# Nanobody interface with a Fur family regulator

This site on a bacterial Fur family transcriptional regulator mixes aromatic side chains with arginines and acidic residues, spread over helices, strands and loops. A binder has to cover the rings without leaving nearby polar groups buried and unpaired. Nothing here was tested at the bench: the structures and all changes in binding are computed predictions.

Target sequence: MAARKNATQPKLTDYQDRLRSAGLRSTSPRVAVLRELESATSPLSHADLVEALGEEGYDRVTIYRNLTDLTEAGLVVRADLGDHVWRFELKREEKAHQGTHPHFTCTDCGTVACLPSESVRLSSTKGAPKSVAARSVDIQLRGLCDQCG

Starting nanobody: QVQLVESGGGVVQTGDSLMLSCTVSGHISDIDAMGWFRQTPRKQREFVAAIDLGMDFAIYGNSVKGRFTVSRDNAKNMVYLRMNSLKPEDTAVYFCAVSEAPLFESSDPENVDYWGQGTQVTVSS

Here is the predicted structure of the unmutated complex.
Amino acid sequence: MAARKNATQPKLTDYQDRLRSAGLRSTSPRVAVLRELESATSPLSHADLVEALGEEGYDRVTIYRNLTDLTEAGLVVRADLGDHVWRFELKREEKAHQGTHPHFTCTDCGTVACLPSESVRLSSTKGAPKSVAARSVDIQLRGLCDQCG
Amino acid sequence: QVQLVESGGGVVQTGDSLMLSCTVSGHISDIDAMGWFRQTPRKQREFVAAIDLGMDFAIYGNSVKGRFTVSRDNAKNMVYLRMNSLKPEDTAVYFCAVSEAPLFESSDPENVDYWGQGTQVTVSS
């Protein structure tokens, strides 16, 4: 038997423990939001979460309040990726000095992609604020994705 | 500094629609909510609607739910109030409001940080 088995362990207790450690009660909608954000390949908006979690019966108000609470508790980070819509993703366990990773947003369809930090290199920062040279800025790329370009 | 410029008020007939707009200018790094209140003589300001600019999520006062819609543009510098099926009871001065408070707290006028000058809406029977 050479089959590999993945996802045999549920992450429910992990989410519950993280919620409690952050000072939040462990509720089903909070766990569901964390689960969706973990499984996502890009940051999600409130509308994305409403669509993804609608079949589980969580309403828009509940999702809105939980995103606010999770962000305040430091479990979720939010960013405006250039289109003036808050998007949310789980806080990464990366080292603090690397800042945020770059994001690409398609100007036609709105698709967002997370890029590795090394995908963008700044070859000269002469004349720029020191925050640019220290890479303590948000790097956002806007253009056409492969499906729109 | 923050400036709020309202437009779109006027005199309309019962059953008409009207759209108000509010432009915010200036630098507010922590605006979570923009919205609308209204006031008739001898009454306190009544919450009408508010929207979370970043989540595009709106809440409404009970007296306008289903008839009014608040929305924002993509630049987050304009908020609209579309008022459908207007009644004489909707006659009031409408104020644009900006709040750094979270959306559900922004329905309390004590949590409003900046007010517009107001625009009159008069609905004739």
């Amino acid at each position: 038997m050479a089959a590999r088995k993945n996802a045999t362990q549920p992450k429910l207790t992990d989410y519950q423990d993280r919620l409690r450690s952050a000072g939040l009660r462990s509720t089903s909608p909070r766990v569901a939001v964390l689960r969706e954000l973990e499984s996502a390949t890009s940051p999600l908006s409130h509308a994305d979460l409403v669509e993804a979690l609608g079949e589980e019966g969580y309403d828009r108000v509940t999702i809105y309040r939980n995103l606010t609470d999770l962000t305040e508790a430091g479990l979720v980070v939010r960013a405006d990726l250039g289109d003036h819509v808050w998007r949310f993703e789980l806080k990464r366990e990366e080292k603090a000095h690397q800042g945020t990773h770059p994001h690409f947003t398609c100007t036609d369809c709105g698709t967002v992609a997370c890029l590795p930090s090394e995908s963008v290199r700044l070859s000269s920062t002469k004349g720029a604020p020191k925050s640019v040279a220290a890479r303590s800025v948000d790097i956002q790329l806007r253009g056409l994705c492969d499906q729109c370009g | 500094q923050v400036q709020l410029v309202e437009s779109g008020g006027g005199v309309v007939q019962t059953g008409d629609s009207l759209m108000l707009s509010c432009t915010v200018s200036g630098h507010i790094s922590d605006i979570d909510a923009m919205g609308w209140f209204r006031q008739t003589p001898r009454k306190q300001r009544e919450f009408v609607a508010a929207i979370d600019l970043g989540m595009d999520f709106a809440i409404y006062g009970n007296s306008v739910k289903g008839r009014f819609t608040v929305s924002r543009d993509n630049a987050k510098n304009m908020v609209y109030l579309r008022m459908n099926s207007l009644k004489p009871e909707d006659t009031a001065v409408y104020f644009c409001a900006v709040s750094e408070a979270p959306l559900f707290e922004s329905s309390d006028p004590e949590n409003v940080d900046y007010w517009g000058q107001g625009t009159q809406v008069t609905v004739s029977s």

Numbering runs sequentially along each chain and follows no antibody scheme. Every replacement is in the binder, and each variant is compared with the reference, the best design up to that point.

## The CDR3 edge and the CDR2 turn

P102L replaces a CDR3 proline that makes no lasting contact with the target. The variant scores below the starting design. Its pose is too uncertain to read, so no contact explains the result.

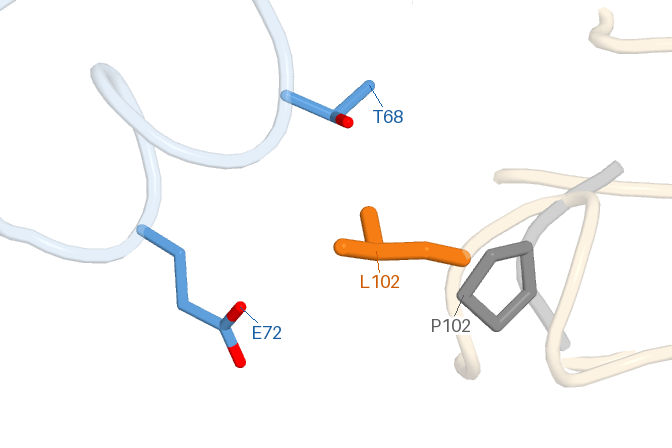
P102L near target T68 and E72, with the old side chain gray, the new one orange and target residues blue, as in all close-ups. Each close-up shows one of several predicted models, with close polar atoms joined by dashes; the discussion ignores those that don't recur across predictions.

G54I/D56Q/F57L alters CDR2, where G54 shares a backbone hydrogen bond with target W86, D56 grazes target R60, and F57 rests against target H46, R60, V61 and Y64. The set is predicted to diminish binding sharply, and the model cannot place the binder reliably. Crowding at 54 or the missing ring at 57 could be responsible.

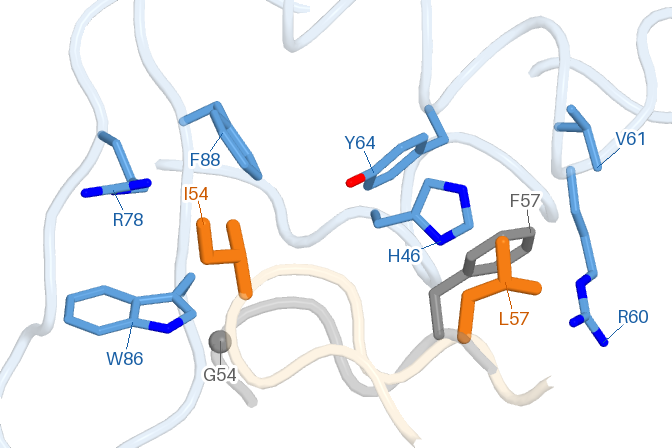
F57L and G54I with target H46, R60, V61, Y64 and W86.

D52I removes an aspartate that both hydrogen-bonds to target Y64 and lies against it. This is predicted to boost binding, and the variant becomes the reference. The pose shifts, and I52 touches both Y64 and W86 of the target. Binder D32 reaches W86 and binder E105 pairs with target R65, while binder L103 leaves Y64. A hydrocarbon probably suits these rings better than a carboxylate, which is costly to strip of water.

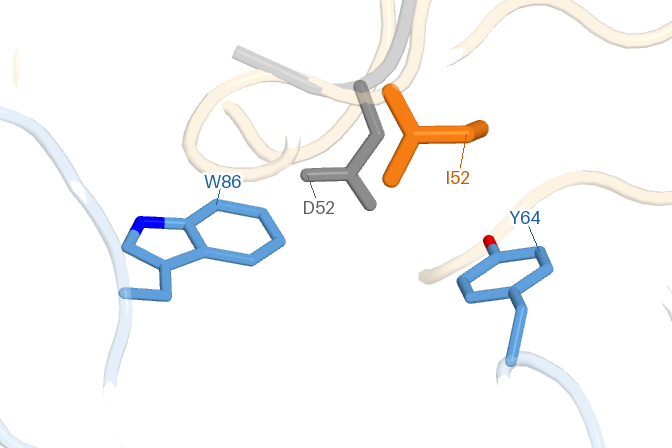
D52I with target Y64 and W86.

G54N adds a side chain to the glycine whose backbone bonds to target W86. It scores far below the reference, with no dependable pose. Glycine may supply a backbone shape or a closeness of approach that larger residues cannot.

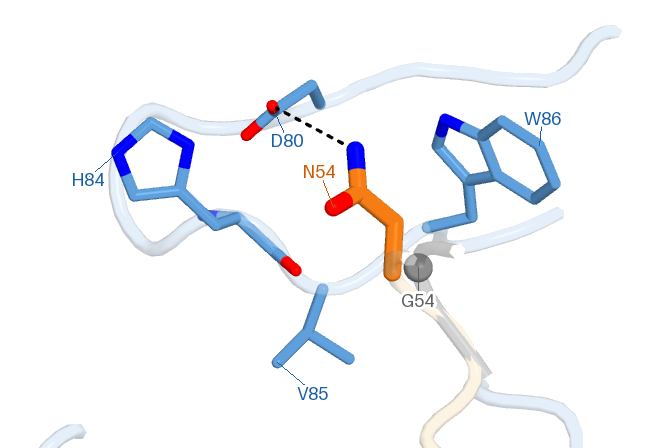
G54N with target D80, H84, V85 and W86.

I52V shortens the side chain lying against target Y64 and W86 by one carbon. The change is predicted to diminish binding. Valine still touches both rings, but the salt bridge from binder E105 to target R65 disappears, suggesting that isoleucine's extra bulk helps seat the binder.

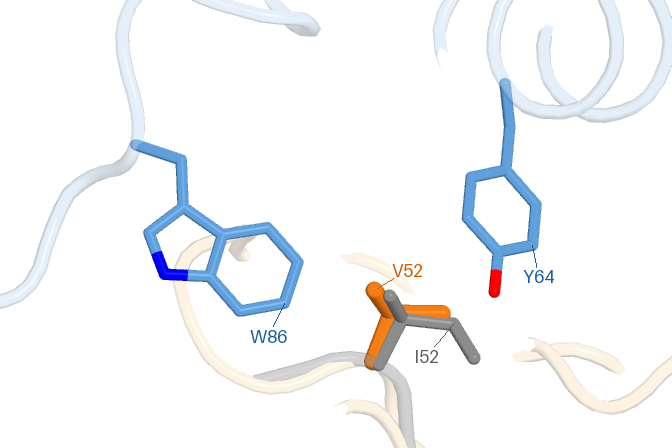
I52V with target Y64 and W86.

## CDR1 and its neighbours around target Y64 and W86

D32H replaces a CDR1 aspartate that forms a salt bridge with target R78 and touches target W86. The variant scores above the reference and takes its place. H32 stays against W86 and hydrogen-bonds to target Y64, while binder D30 takes over the bridge to R78. The imidazole seems to offer both a flat face and a polar contact without costing the interface its ion pair.

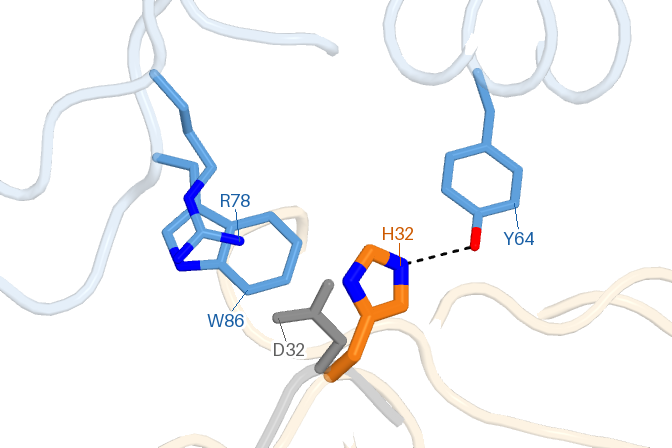
D32H with target Y64, R78 and W86.

H32N/I52D/P102L changes the two residues that contact target Y64 and W86 from positions 32 and 52, along with a proline that now rests on target T68. A large drop in binding is predicted. N32 hydrogen-bonds to target R78, D52 hydrogen-bonds to Y64 and W86, and L102 touches target T68 and E72. However, binder D30 loses R78, and binder F57 and I59 lose target H46 and Y64, respectively. The new polar contacts apparently do not pay for the lost ones, though no single replacement can be blamed.

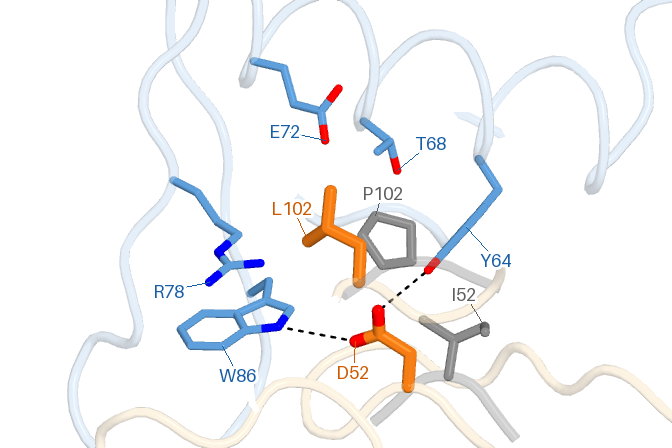
I52D and P102L with target Y64, T68, E72 and W86.

D30W/I31W/F57M replaces the partner of target R78, a residue that brushes target W86, and the ring spanning target H46, R60, V61 and Y64. The result scores well below the reference. W30 lies against target H84, W31 finds no stable partner, and M57 retains only Y64. The lost salt bridge and the reduced coverage at 57 are both plausible causes.

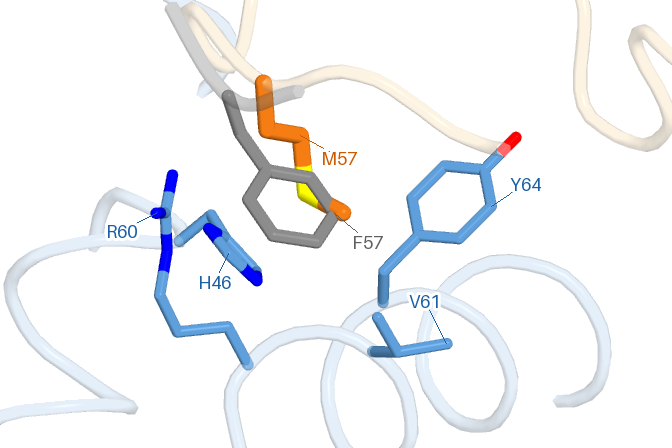
F57M with target H46, R60, V61 and Y64.

In D30G/L53V/E105M, the outgoing acids pair with target R78 and R65, and L53 only skims target W86. The combination is predicted to diminish binding greatly. V53 settles against W86, but G30 and M105 make no lasting contact, and binder L103 loses a backbone hydrogen bond to target Y64. Removing both salt bridges is a likely cost.

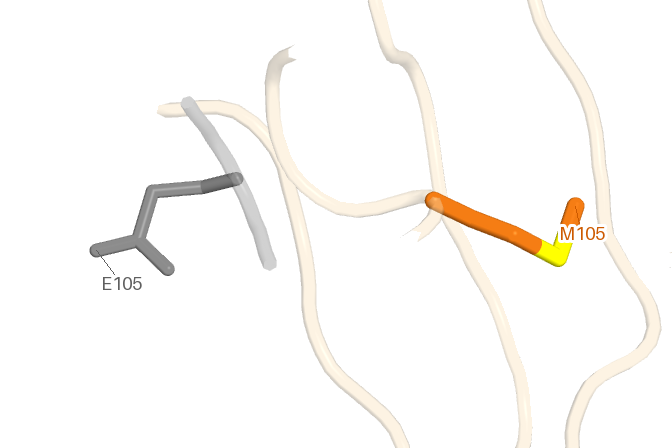
E105M, with the old binder laid onto the new pose and no target residue close enough to draw.

I52T puts a hydroxyl into the side chain that contacts target Y64 and W86. This variant falls far below the reference. T52 keeps only Y64, and the bridges from binder D30 and E105 are lost despite a few new contacts elsewhere. Threonine is branched like isoleucine but smaller and more polar, which again suggests a need for nonpolar bulk.

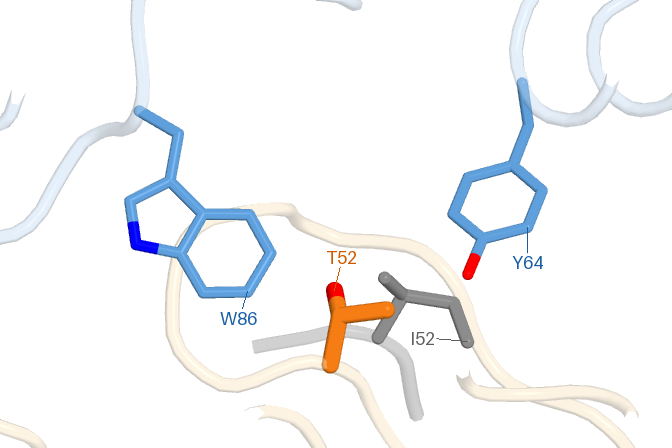
I52T with target Y64 and W86.

## The aromatic pocket and the adjoining helix

M55F replaces a flexible methionine nestled among target H46, Y64, W86 and F88. It scores below the reference. The ring keeps those partners and adds target L67 and T68, but binder D30 loses target R78, I52 loses W86 and F57 loses target V61. With these neighbours, the rigid ring may fill the pocket at the expense of the surrounding fit.

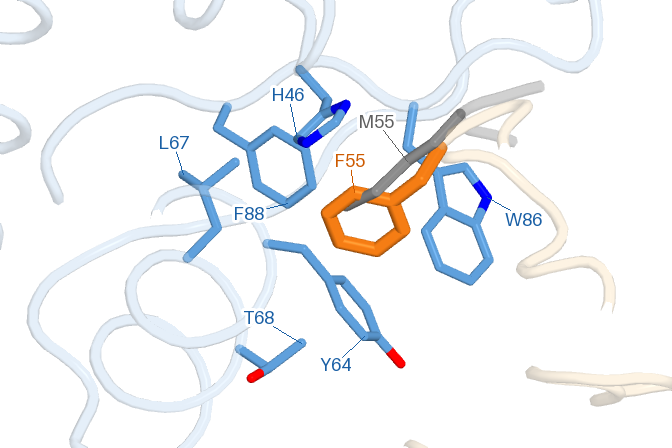
M55F with target H46, Y64, L67, T68, W86 and F88.

I52F/F57P/F104W changes the isoleucine against target Y64 and W86, the broadly contacting ring at 57, and a CDR3 ring lying on target Y64, R65 and T68. The set is predicted to diminish binding severely and yields no trustworthy pose. Larger rings may crowd Y64, or proline may distort CDR2, but these effects cannot be separated.

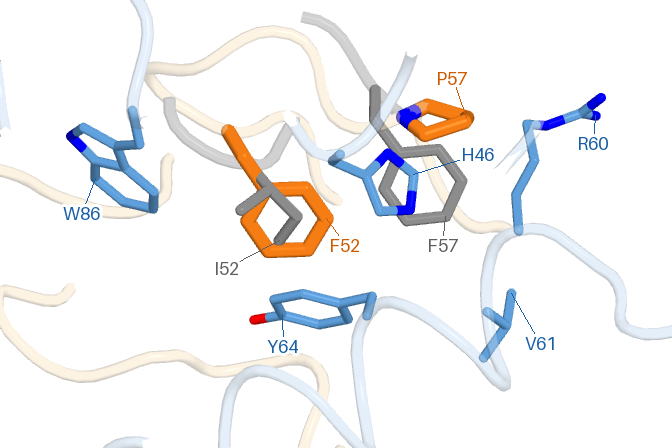
F57P and I52F, laid onto the earlier design's pose, with target H46, R60, V61, Y64 and W86.

F104V trims that same CDR3 ring on target Y64, R65 and T68. The variant scores about level with the reference, which is retained. V104 touches only Y64, so the ring's wider reach seems to contribute little.

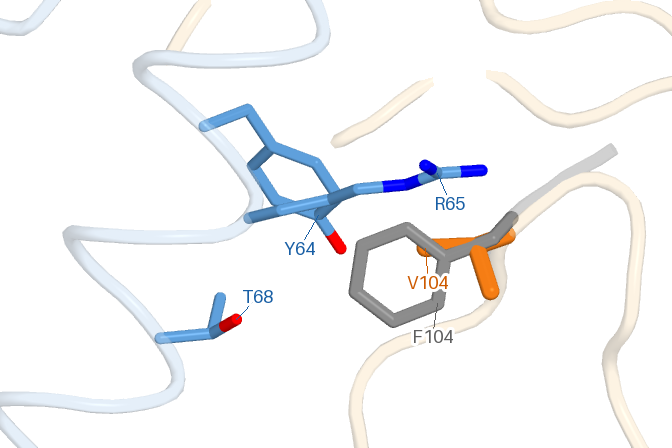
F104V with target Y64, R65 and T68.

A33V/M55F/P102L combines changes to an alanine with no stable target contact, the methionine among target H46, Y64, W86 and F88, and the proline on target T68. Together they are predicted to boost binding, and all are carried into the new reference. V33 stays off the target, F55 adds target L67 to the methionine's partners, and L102 touches W86 while its backbone hydrogen-bonds to Y64. Binder L103 gains target R65 and T68, and the F104 backbone also bonds to Y64.

In exchange, binder D30 loses its salt bridge, H32 its hydrogen bond and I52 its contact with W86. M55F and P102L each scored below an earlier reference when tried alone, so the gain probably depends on context, perhaps a reseating of CDR3. The share of each replacement is unknown.

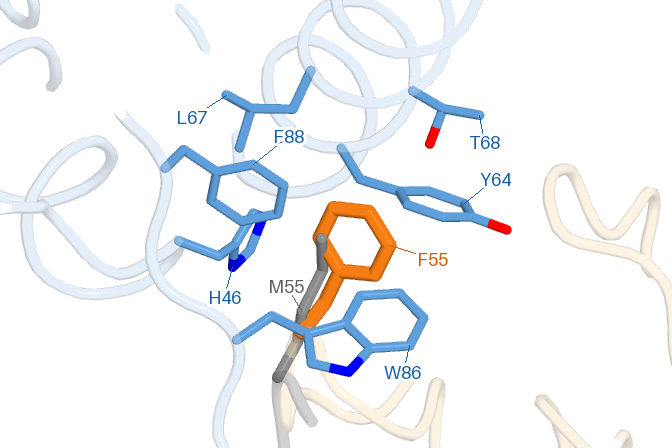
M55F with target H46, Y64, L67, T68, W86 and F88.

## Positions behind the contact loops

M34L replaces a CDR1 residue with no lasting target contact. Predicted binding is essentially unchanged, and the reference stays. L34 also remains off the target, consistent with a conservative swap away from the interface.

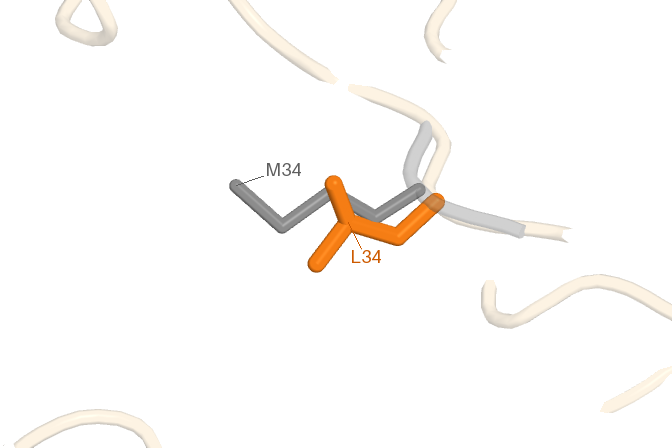
M34L, with no target residue close enough to draw.

S99G removes a CDR3 side chain that likewise has no stable partner on the target. It scores far below the reference. G99 makes no contact either, but binder F104 loses its backbone hydrogen bond to target Y64. Serine may support the loop's shape, which glycine would loosen.

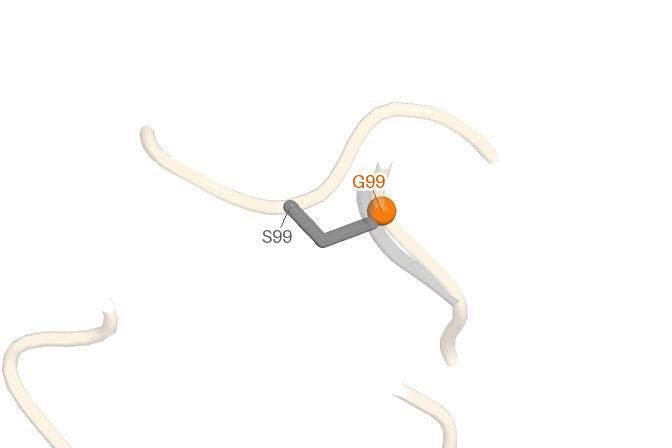
S99G, with the old binder laid onto the new pose and no target residue close enough to draw.

M34L/I52D/S107A changes two residues that stay off the target and the isoleucine against target Y64. The set is predicted to diminish binding and is not kept. L34 and A107 make no contact, while D52 touches and hydrogen-bonds to Y64. Binder L102 gives up Y64 and target W86 for target T68, and L103 gains a backbone bond to Y64 but loses target R65. The earlier results at 52 point to the aspartate, although S107A is untested alone.

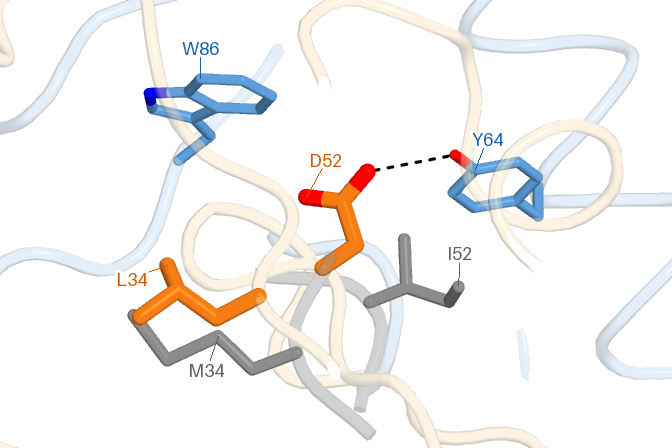
I52D and M34L with target Y64 and W86.

## The interface as a whole

The best design carries D32H/A33V/D52I/M55F/P102L. It scores far above the start, and its modelled interface is moderately confident.

Final nanobody: QVQLVESGGGVVQTGDSLMLSCTVSGHISDIHVMGWFRQTPRKQREFVAAIILGFDFAIYGNSVKGRFTVSRDNAKNMVYLRMNSLKPEDTAVYFCAVSEALLFESSDPENVDYWGQGTQVTVSS

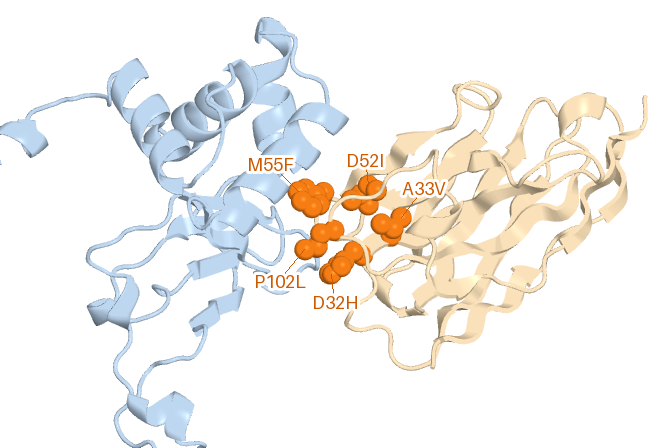
The final complex, with the target pale blue, the binder pale orange and side chains that differ from the start as orange spheres.

The predictions favor a binder that surrounds target Y64 and W86 with mostly nonpolar side chains and backbone hydrogen bonds. In CDR2, that means isoleucine at 52, glycine at 54 to meet the W86 backbone, and a pocket-filling hydrophobe at 55, where phenylalanine is favored only alongside V33 and L102. Phenylalanine at 57 covers target H46, R60, V61 and Y64, and every variant lacking it scores far lower, though always with other changes present.

In CDR1, histidine is preferred to aspartate at 32, against target W86. In CDR3, leucines at 102 and 103 provide packing, the backbones of 102 and 104 bond to target Y64, and glutamate at 105 pairs with target R65. The ring at 104 appears dispensable. The predictions argue against smaller or polar residues at 52, a side chain at 54, glycine at 99, and sets of replacements that strip away the acids facing the target's arginines.